A binder for this site on MsrA, the peptide methionine sulfoxide reductase from Boudabousia, had to satisfy mixed chemistry. Aromatic rings and cysteines lay among threonines, amides and an aspartate, so covering the nonpolar surface risked burying polar groups without hydrogen-bond partners.

Target sequence: MSTEKLYLAMGCFWGVEKAAKLLPGVHNTEVGYMGGHAENPTYTQVCTGLTGHAETVELEIDSDQIDTALQFFFENHDPTQVDGQGNDLGTQYRSVIFTSTKAAYEAALKWRQQAQEKLTAAGYGPVTTTIYGPNELPAFWPAEEYHQDYLAKNPGGYCPVHATGIKCG

Starting 66-residue minibinder: RRLTRLESLRLIAEGRFEDILREHFPPDTPAYPRVLRRFIRMAQQEDGLTEEDLRRRLREMIREEQ

Predicted starting complex, target first:
Amino acid sequence: MSTEKLYLAMGCFWGVEKAAKLLPGVHNTEVGYMGGHAENPTYTQVCTGLTGHAETVELEIDSDQIDTALQFFFENHDPTQVDGQGNDLGTQYRSVIFTSTKAAYEAALKWRQQAQEKLTAAGYGPVTTTIYGPNELPAFWPAEEYHQDYLAKNPGGYCPVHATGIKCG
Amino acid sequence: RRLTRLESLRLIAEGRFEDILREHFPPDTPAYPRVLRRFIRMAQQEDGLTEEDLRRRLREMIREEQ
Repeated sequence: MSTEKLYLAMGCFWGVEKAAKLLPGVHNTEVGYMGGHAENPTYTQVCTGLTGHAETVELEIDSDQIDTALQFFFENHDPTQVDGQGNDLGTQYRSVIFTSTKAAYEAALKWRQQAQEKLTAAGYGPVTTTIYGPNELPAFWPAEEYHQDYLAKNPGGYCPVHATGIKCG
Repeated sequence: RRLTRLESLRLIAEGRFEDILREHFPPDTPAYPRVLRRFIRMAQQEDGLTEEDLRRRLREMIREEQ
């Protein structure tokens, strides 16, 4: 059974990591920063919005479960919001998929098109999700240890998730 | 001296106010990022604060957390 890395930026990474651990075929998650220009970024620096990084969850996932994760991605945040997710405003909360295989890249493009069609029919605007292929994959910067598994360590923690309610699959 | 939102955020990114946070919360405890995110969100929304205003607002948020 082969595994691969998939990187999902869909808002505050505390809630995304918690939800992603429940997906079939996910063997590991790590939260971090990706897609920006600052090296060795800190949580404080990323939170200001000045680094260009998105809050991102790295999944180690079975290759045959990529479509499940991509469906989860488009159904569990608002991918039409520019540079934000719900009340979390800033480029660090933008919608991004980074893929480590060509097959995952092609699947992500297909899911984005399907999501766009359904969201347009429901009255939403353009899907903003940027999708990176394996030849464009930037460095993933792990977040500080206390951010890993944050909501499991802190069950009373707060991380609102805003989904559109639109099913894409 | 009154700061733009960008100037306030740059001071925060430099770590200018984290000494105040560390006096009250270890950085590896939940209160630290909770207060920090609230502080940054305030700074993203308000022009015209002085550095003293920022320190006062942060201390208020810390007291509310405690």

The starting binder met the target's helical Thr44 and Thr48 and loop residue Leu50 with its first two helices. A binder loop reached the target's Tyr146, while the third helix ran past its Trp14, Tyr43, Cys47, Asp88 and Tyr93.

All structures and binding changes here were computed, not measured, and reflect how a structure prediction model judged each interface. Every mutation was in the binder, and each variant was made from and compared with the current lead, initially the starting design.

## Variant 1: L9Q

L9Q was predicted to impair binding severely. Leu9, in the first helix, had packed against the target's Thr48 and Leu50, but with glutamine the model could not place the binder reliably. A polar amide probably suited those methyl groups poorly.

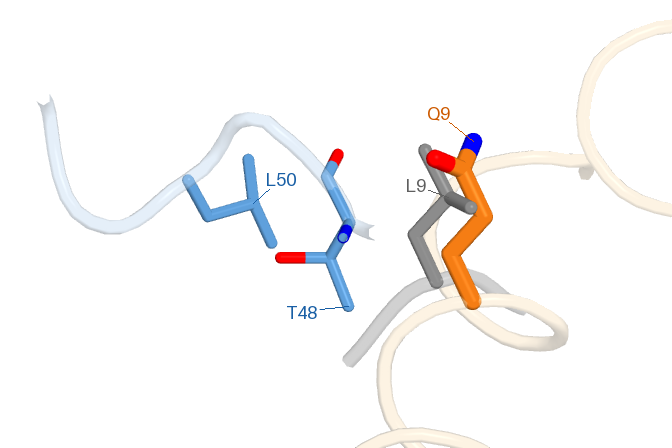
L9Q beside target Thr48 and Leu50, with the old side chain gray, the new one orange and target residues blue. Dashes in these pictures mark polar contacts in a single prediction; only those that persist from model to model count as bonds in the text.

## Variant 2: L36R

L36R was expected to hurt badly. Leu36, in the third helix, had rested on the target's Tyr43 and Thr44, and the variant had no dependable binding mode. Arginine's length and charge may both have been hard to accommodate there.

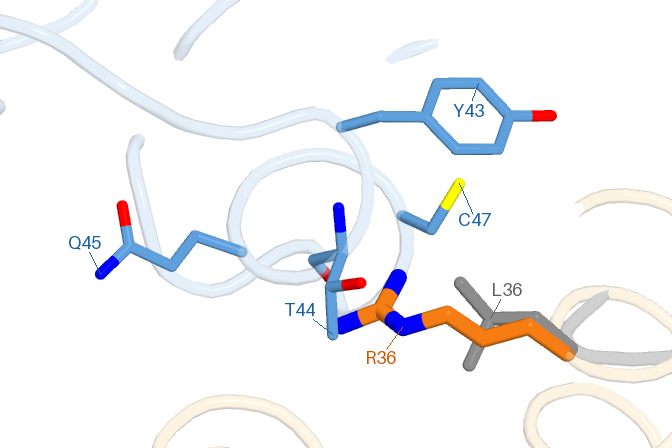
L36R, overlaid on the earlier design's pose, with target Tyr43, Thr44, Gln45 and Cys47.

## Variant 3: P27L

P27L was predicted to be harmless but offered no gain, and was not kept. Proline and leucine at this loop position both only grazed the target's Tyr146. The binder's Glu18 and Asp28 lost some packing, at little apparent cost.

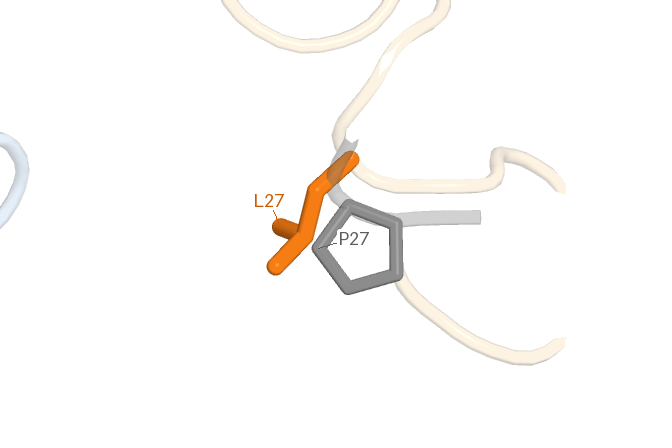
P27L, with no target residue close enough to draw.

## Variant 4: R37E

R37E left predicted binding about the same and was set aside. Arg37, in the third helix, had formed a salt bridge with the target's Asp88 and hydrogen bonds to its Tyr43 and Tyr93. Glutamate lost the bridge and approached the target's like-charged Glu55. However, it kept hydrogen bonds to both tyrosines and traded packing on Tyr43 for Cys47, which perhaps compensated.

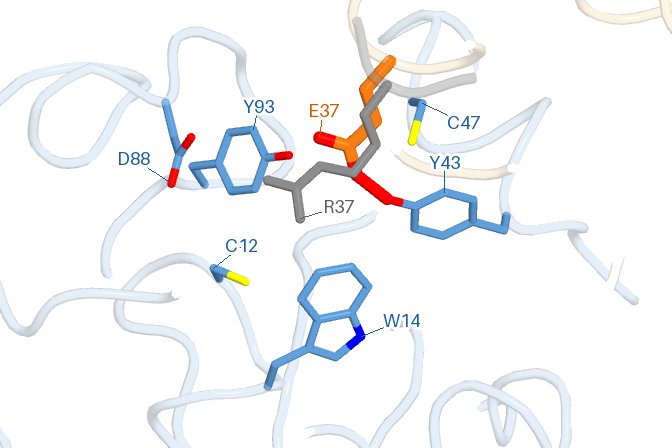
R37E among target Cys12, Trp14, Tyr43, Cys47, Asp88 and Tyr93.

## Variant 5: I40A

With I40A, the binder was far less likely to bind, by the model, and its position became uncertain. Ile40, in the third helix, had covered the target's Cys47 and Thr48. Alanine's single methyl was presumably too small to replace that packing.

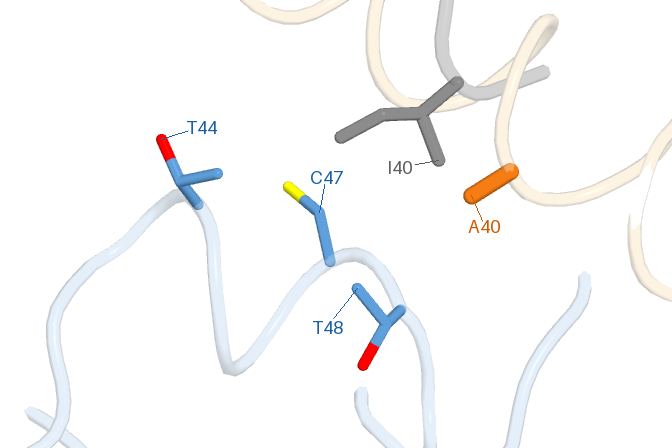
I40A near target Thr44, Cys47 and Thr48.

## Variant 6: A13M+R41M

A13M+R41M was predicted to destabilize the complex greatly, leaving no trustworthy arrangement. Ala13, in the first helix, had lightly brushed the target's Gln45, Thr48 and Leu50. Arg41, in the third, had hydrogen-bonded to the backbone of target Asn87. Crowding at 13 or a lost bond at 41 could have been responsible, but the two effects could not be separated.

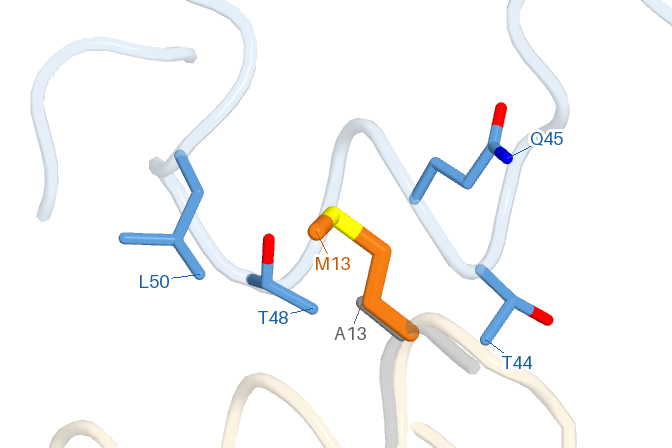
A13M near target Thr44, Gln45, Thr48 and Leu50.

## Variant 7: E18H

E18H was predicted to be very harmful. Glu18, in the second helix, had both packed against and hydrogen-bonded to the target's Thr44. With histidine, no clear docking emerged. A rigid ring may have been unable to meet the threonine as the flexible carboxylate side chain had.

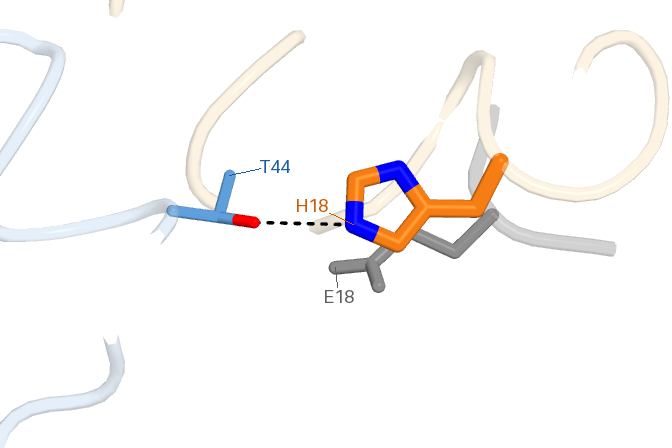
E18H beside target Thr44.

## Variant 8: D28S+R37M

D28S+R37M was predicted to improve binding and became the current lead. In the binder's loop, Ser28 packed against the target's Tyr146, as aspartate had. Met37 gave up arginine's salt bridge and tyrosine contacts for packing on the target's Cys47. These contacts did not clearly explain the gain, and neither mutation could be credited alone.

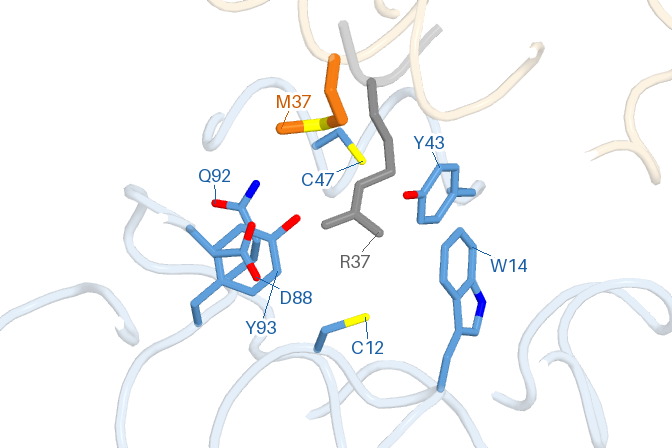
R37M among target Cys12, Trp14, Tyr43, Cys47, Asp88, Gln92 and Tyr93.

## Variant 9: L9Y

L9Y was expected to hurt considerably. In the current lead, Leu9 made only light contact with the target's Thr48 and Leu50, yet with tyrosine the model found no convincing complex. The ring may have been too bulky, or its hydroxyl poorly placed.

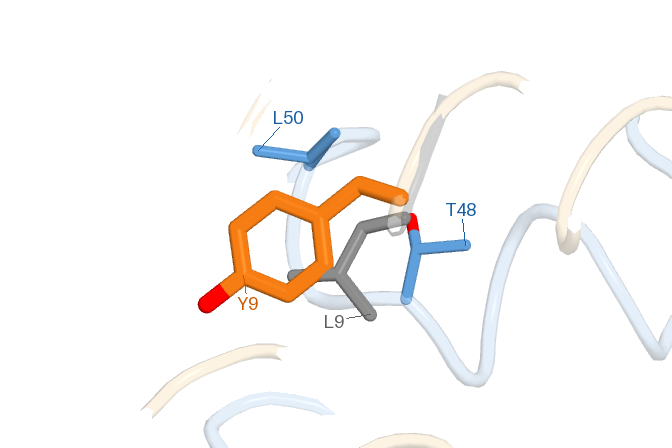
L9Y beside target Thr48 and Leu50.

## Variant 10: P27A+R41S

P27A+R41S was predicted to impair binding. Ala27 retained proline's packing on the target's Tyr146. Arg41 had by now been packing on the target's Leu89 and hydrogen-bonding to its backbone, whereas the short serine made no lasting contact. That loss was a plausible cause, although the pair alone could not establish it.

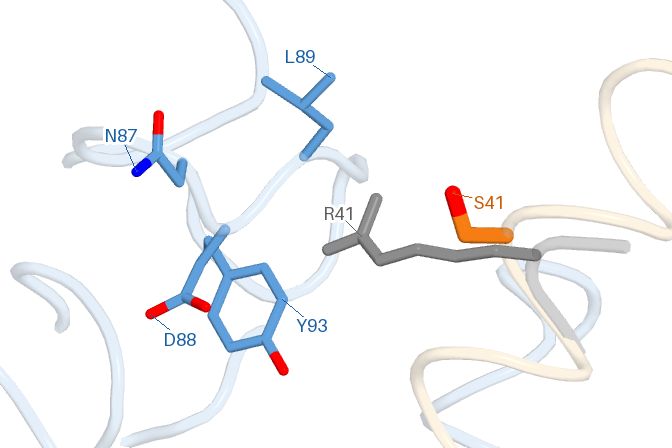
R41S near target Asn87, Asp88, Leu89 and Tyr93.

## Variant 11: L9F

L9F made the binder much less likely to bind, by the model. Leucine's light touch on the target's Thr48 and Leu50 gave way to an unresolved interface. Since phenylalanine lacks tyrosine's hydroxyl, ring size or shape seemed their shared problem.

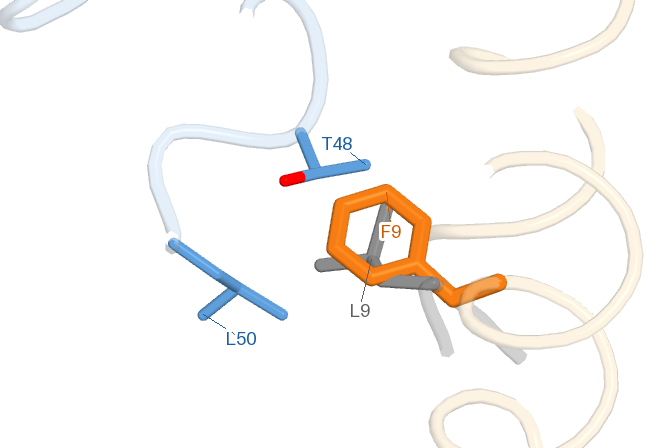
L9F beside target Thr48 and Leu50.

## Variant 12: P27M

P27M was expected neither to help nor to hurt, so the lead stood. Methionine lay against the target's Tyr146 as proline had, and its longer nonpolar chain found no additional partner.

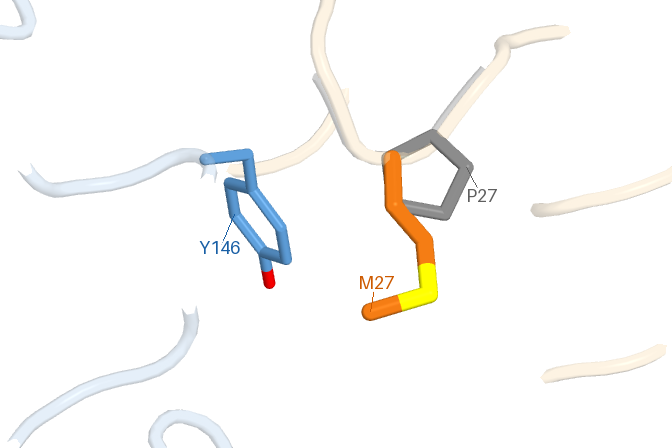
P27M beside target Tyr146.

## Variant 13: P27A

P27A alone was predicted to be harmless, though contact with the target's Tyr146 became faint. It was not kept, but it pointed to R41S as the likely source of the harm in variant 10, which came from the same lead.

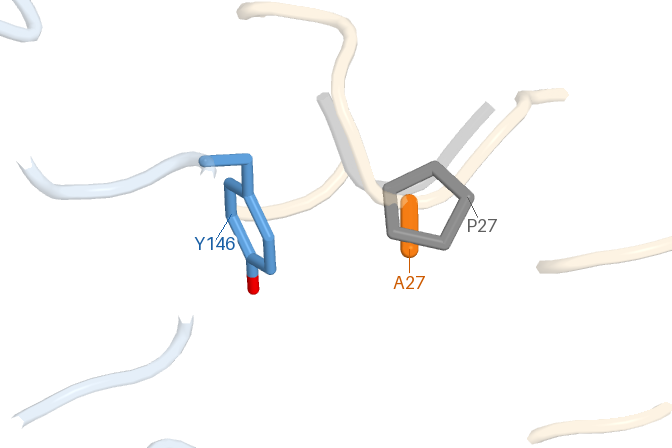
P27A beside target Tyr146.

## Variant 14: L9V

L9V was predicted to be harmful, though less so than the aromatic replacements. Valine packed on the target's Thr48 and Leu50, which leucine had only skimmed, and the binder's Gln44 gained a hydrogen bond to that threonine's backbone. These contacts did not explain the decline; valine's weaker preference for helices might have contributed.

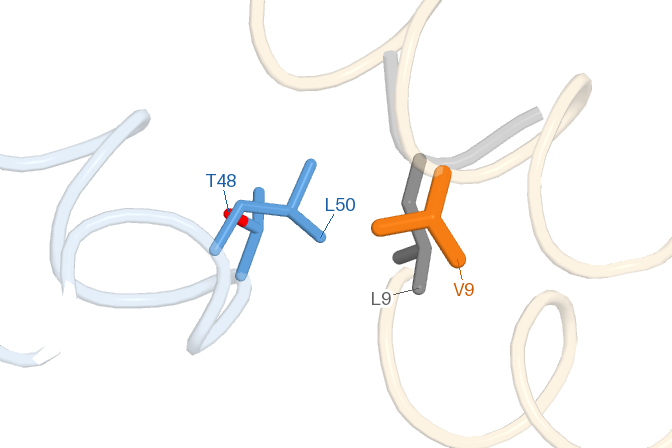
L9V beside target Thr48 and Leu50.

## Variant 15: I12Q

I12Q was predicted to destabilize the complex markedly, and the binder's placement became unreliable. Ile12, in the first helix, had only just reached the target's Thr44 and Thr48. So small a contact hardly accounted for the loss, but isoleucine may also have supported the binder's own fold.

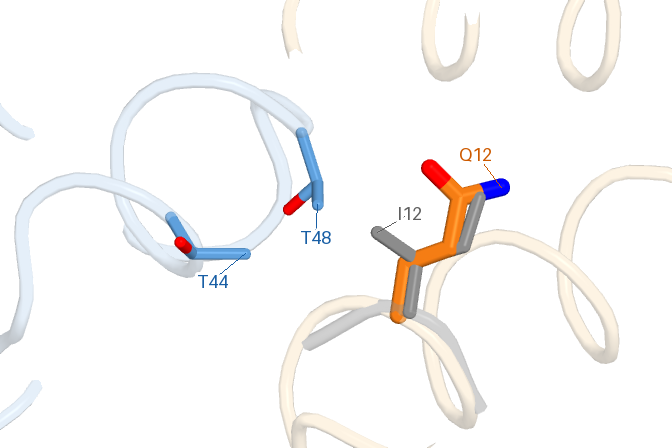
I12Q, overlaid on the earlier design's pose, with target Thr44 and Thr48.

## Variant 16: P27E

P27E was expected to help, and it joined D28S and R37M in the current lead. Glutamate packed on the target's Tyr146 just as proline had, so the contacts left the gain unexplained. Since leucine, methionine and alanine had changed little, charge or polarity seemed a likelier reason than the removal of proline.

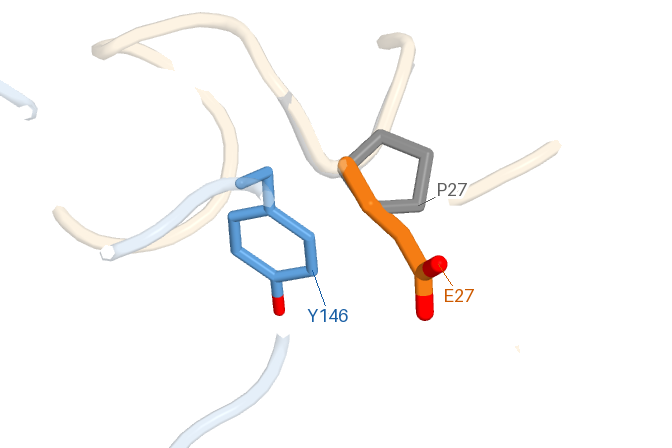
P27E beside target Tyr146.

## Variant 17: L36W

L36W was predicted to impair binding sharply. Leucine had packed on the target's Tyr43 and Thr44. Tryptophan lost Tyr43, packed on Thr44 and Cys47, and hydrogen-bonded to the Thr44 backbone. Elsewhere, the binder's Leu9 gained packing on target Thr48, while its Ala13 lost target Gln45. As with arginine, a larger side chain probably disturbed a fit that suited leucine.

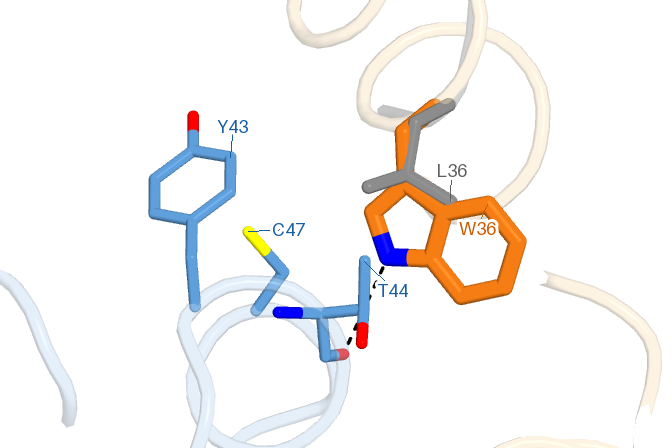
L36W near target Tyr43, Thr44 and Cys47.

## Variant 18: M37R

M37R was predicted to stabilize the complex and was carried forward. The restored arginine exchanged methionine's packing on target Cys47 for a salt bridge with target Asp88 and a hydrogen bond to target Tyr93. The binder's Leu9 also gained packing on target Thr48. This suggested that D28S had driven the gain in variant 8, although it was never tested alone and Glu27 had since changed the context.

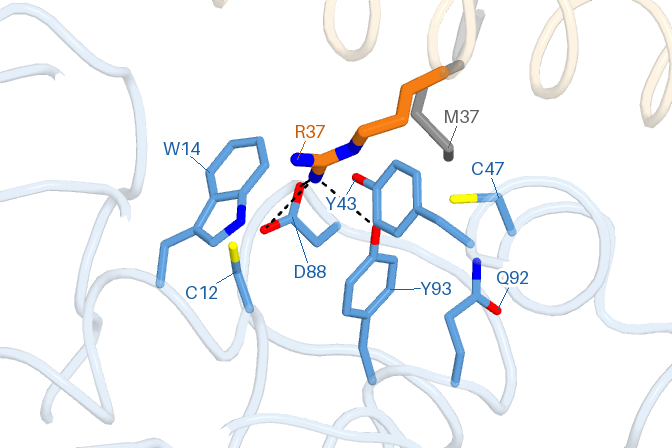
M37R among target Cys12, Trp14, Tyr43, Cys47, Asp88, Gln92 and Tyr93.

## Variant 19: I12H

I12H was expected to hurt greatly. Ile12 had been packing on the target's Thr48, and histidine left no credible bound arrangement. Like glutamine, it put a polar group where an aliphatic one apparently fitted better.

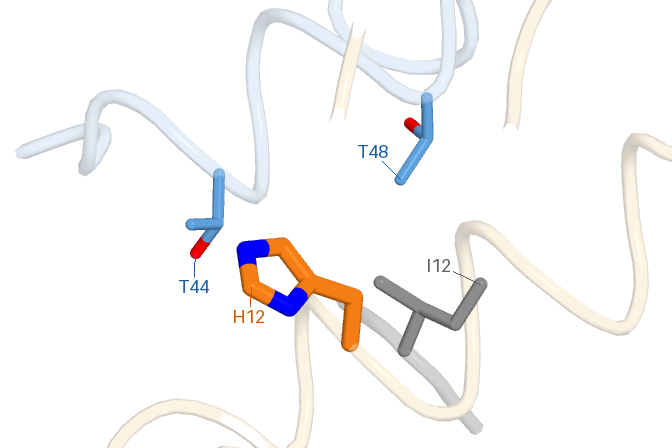
I12H near target Thr44 and Thr48.

## What the predictions favored

The best design came from variant 18 and differed from the start only by P27E+D28S. It was far more likely to bind than the start, by the model, and its interface was predicted with confidence.

Final sequence: RRLTRLESLRLIAEGRFEDILREHFPESTPAYPRVLRRFIRMAQQEDGLTEEDLRRRLREMIREEQ

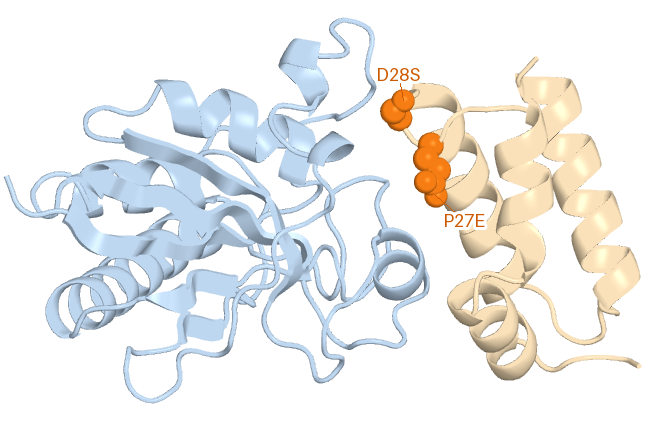
The final complex, with the target pale blue, the binder pale orange and side chains that differ from the start as orange spheres.

The predictions favored medium-sized aliphatic side chains against the target's Tyr43, Thr44, Cys47, Thr48 and Leu50, supplied by the binder's Leu9, Ile12, Leu36 and Ile40. The binder's Ala13 packed on target Gln45, Pro30 on Asn154, and Pro33 on Trp14 and Tyr43, though none was varied alone.

Among polar contacts, the model preferred binder Glu18 against target Thr44, and the binder's Gln44 hydrogen-bonded to the target's Thr48 backbone. Binder Arg37 was favored for target Asp88 and Tyr93, although that position tolerated alternatives. Beside target Tyr146, the preferred binder pair was Glu27 and Ser28, and larger nonpolar residues at 27 added nothing.

The predictions argued against glutamine, valine or aromatic rings at binder position 9, polar groups at 12, histidine at 18, larger side chains at 36, and shortening Ile40 or, probably, Arg41.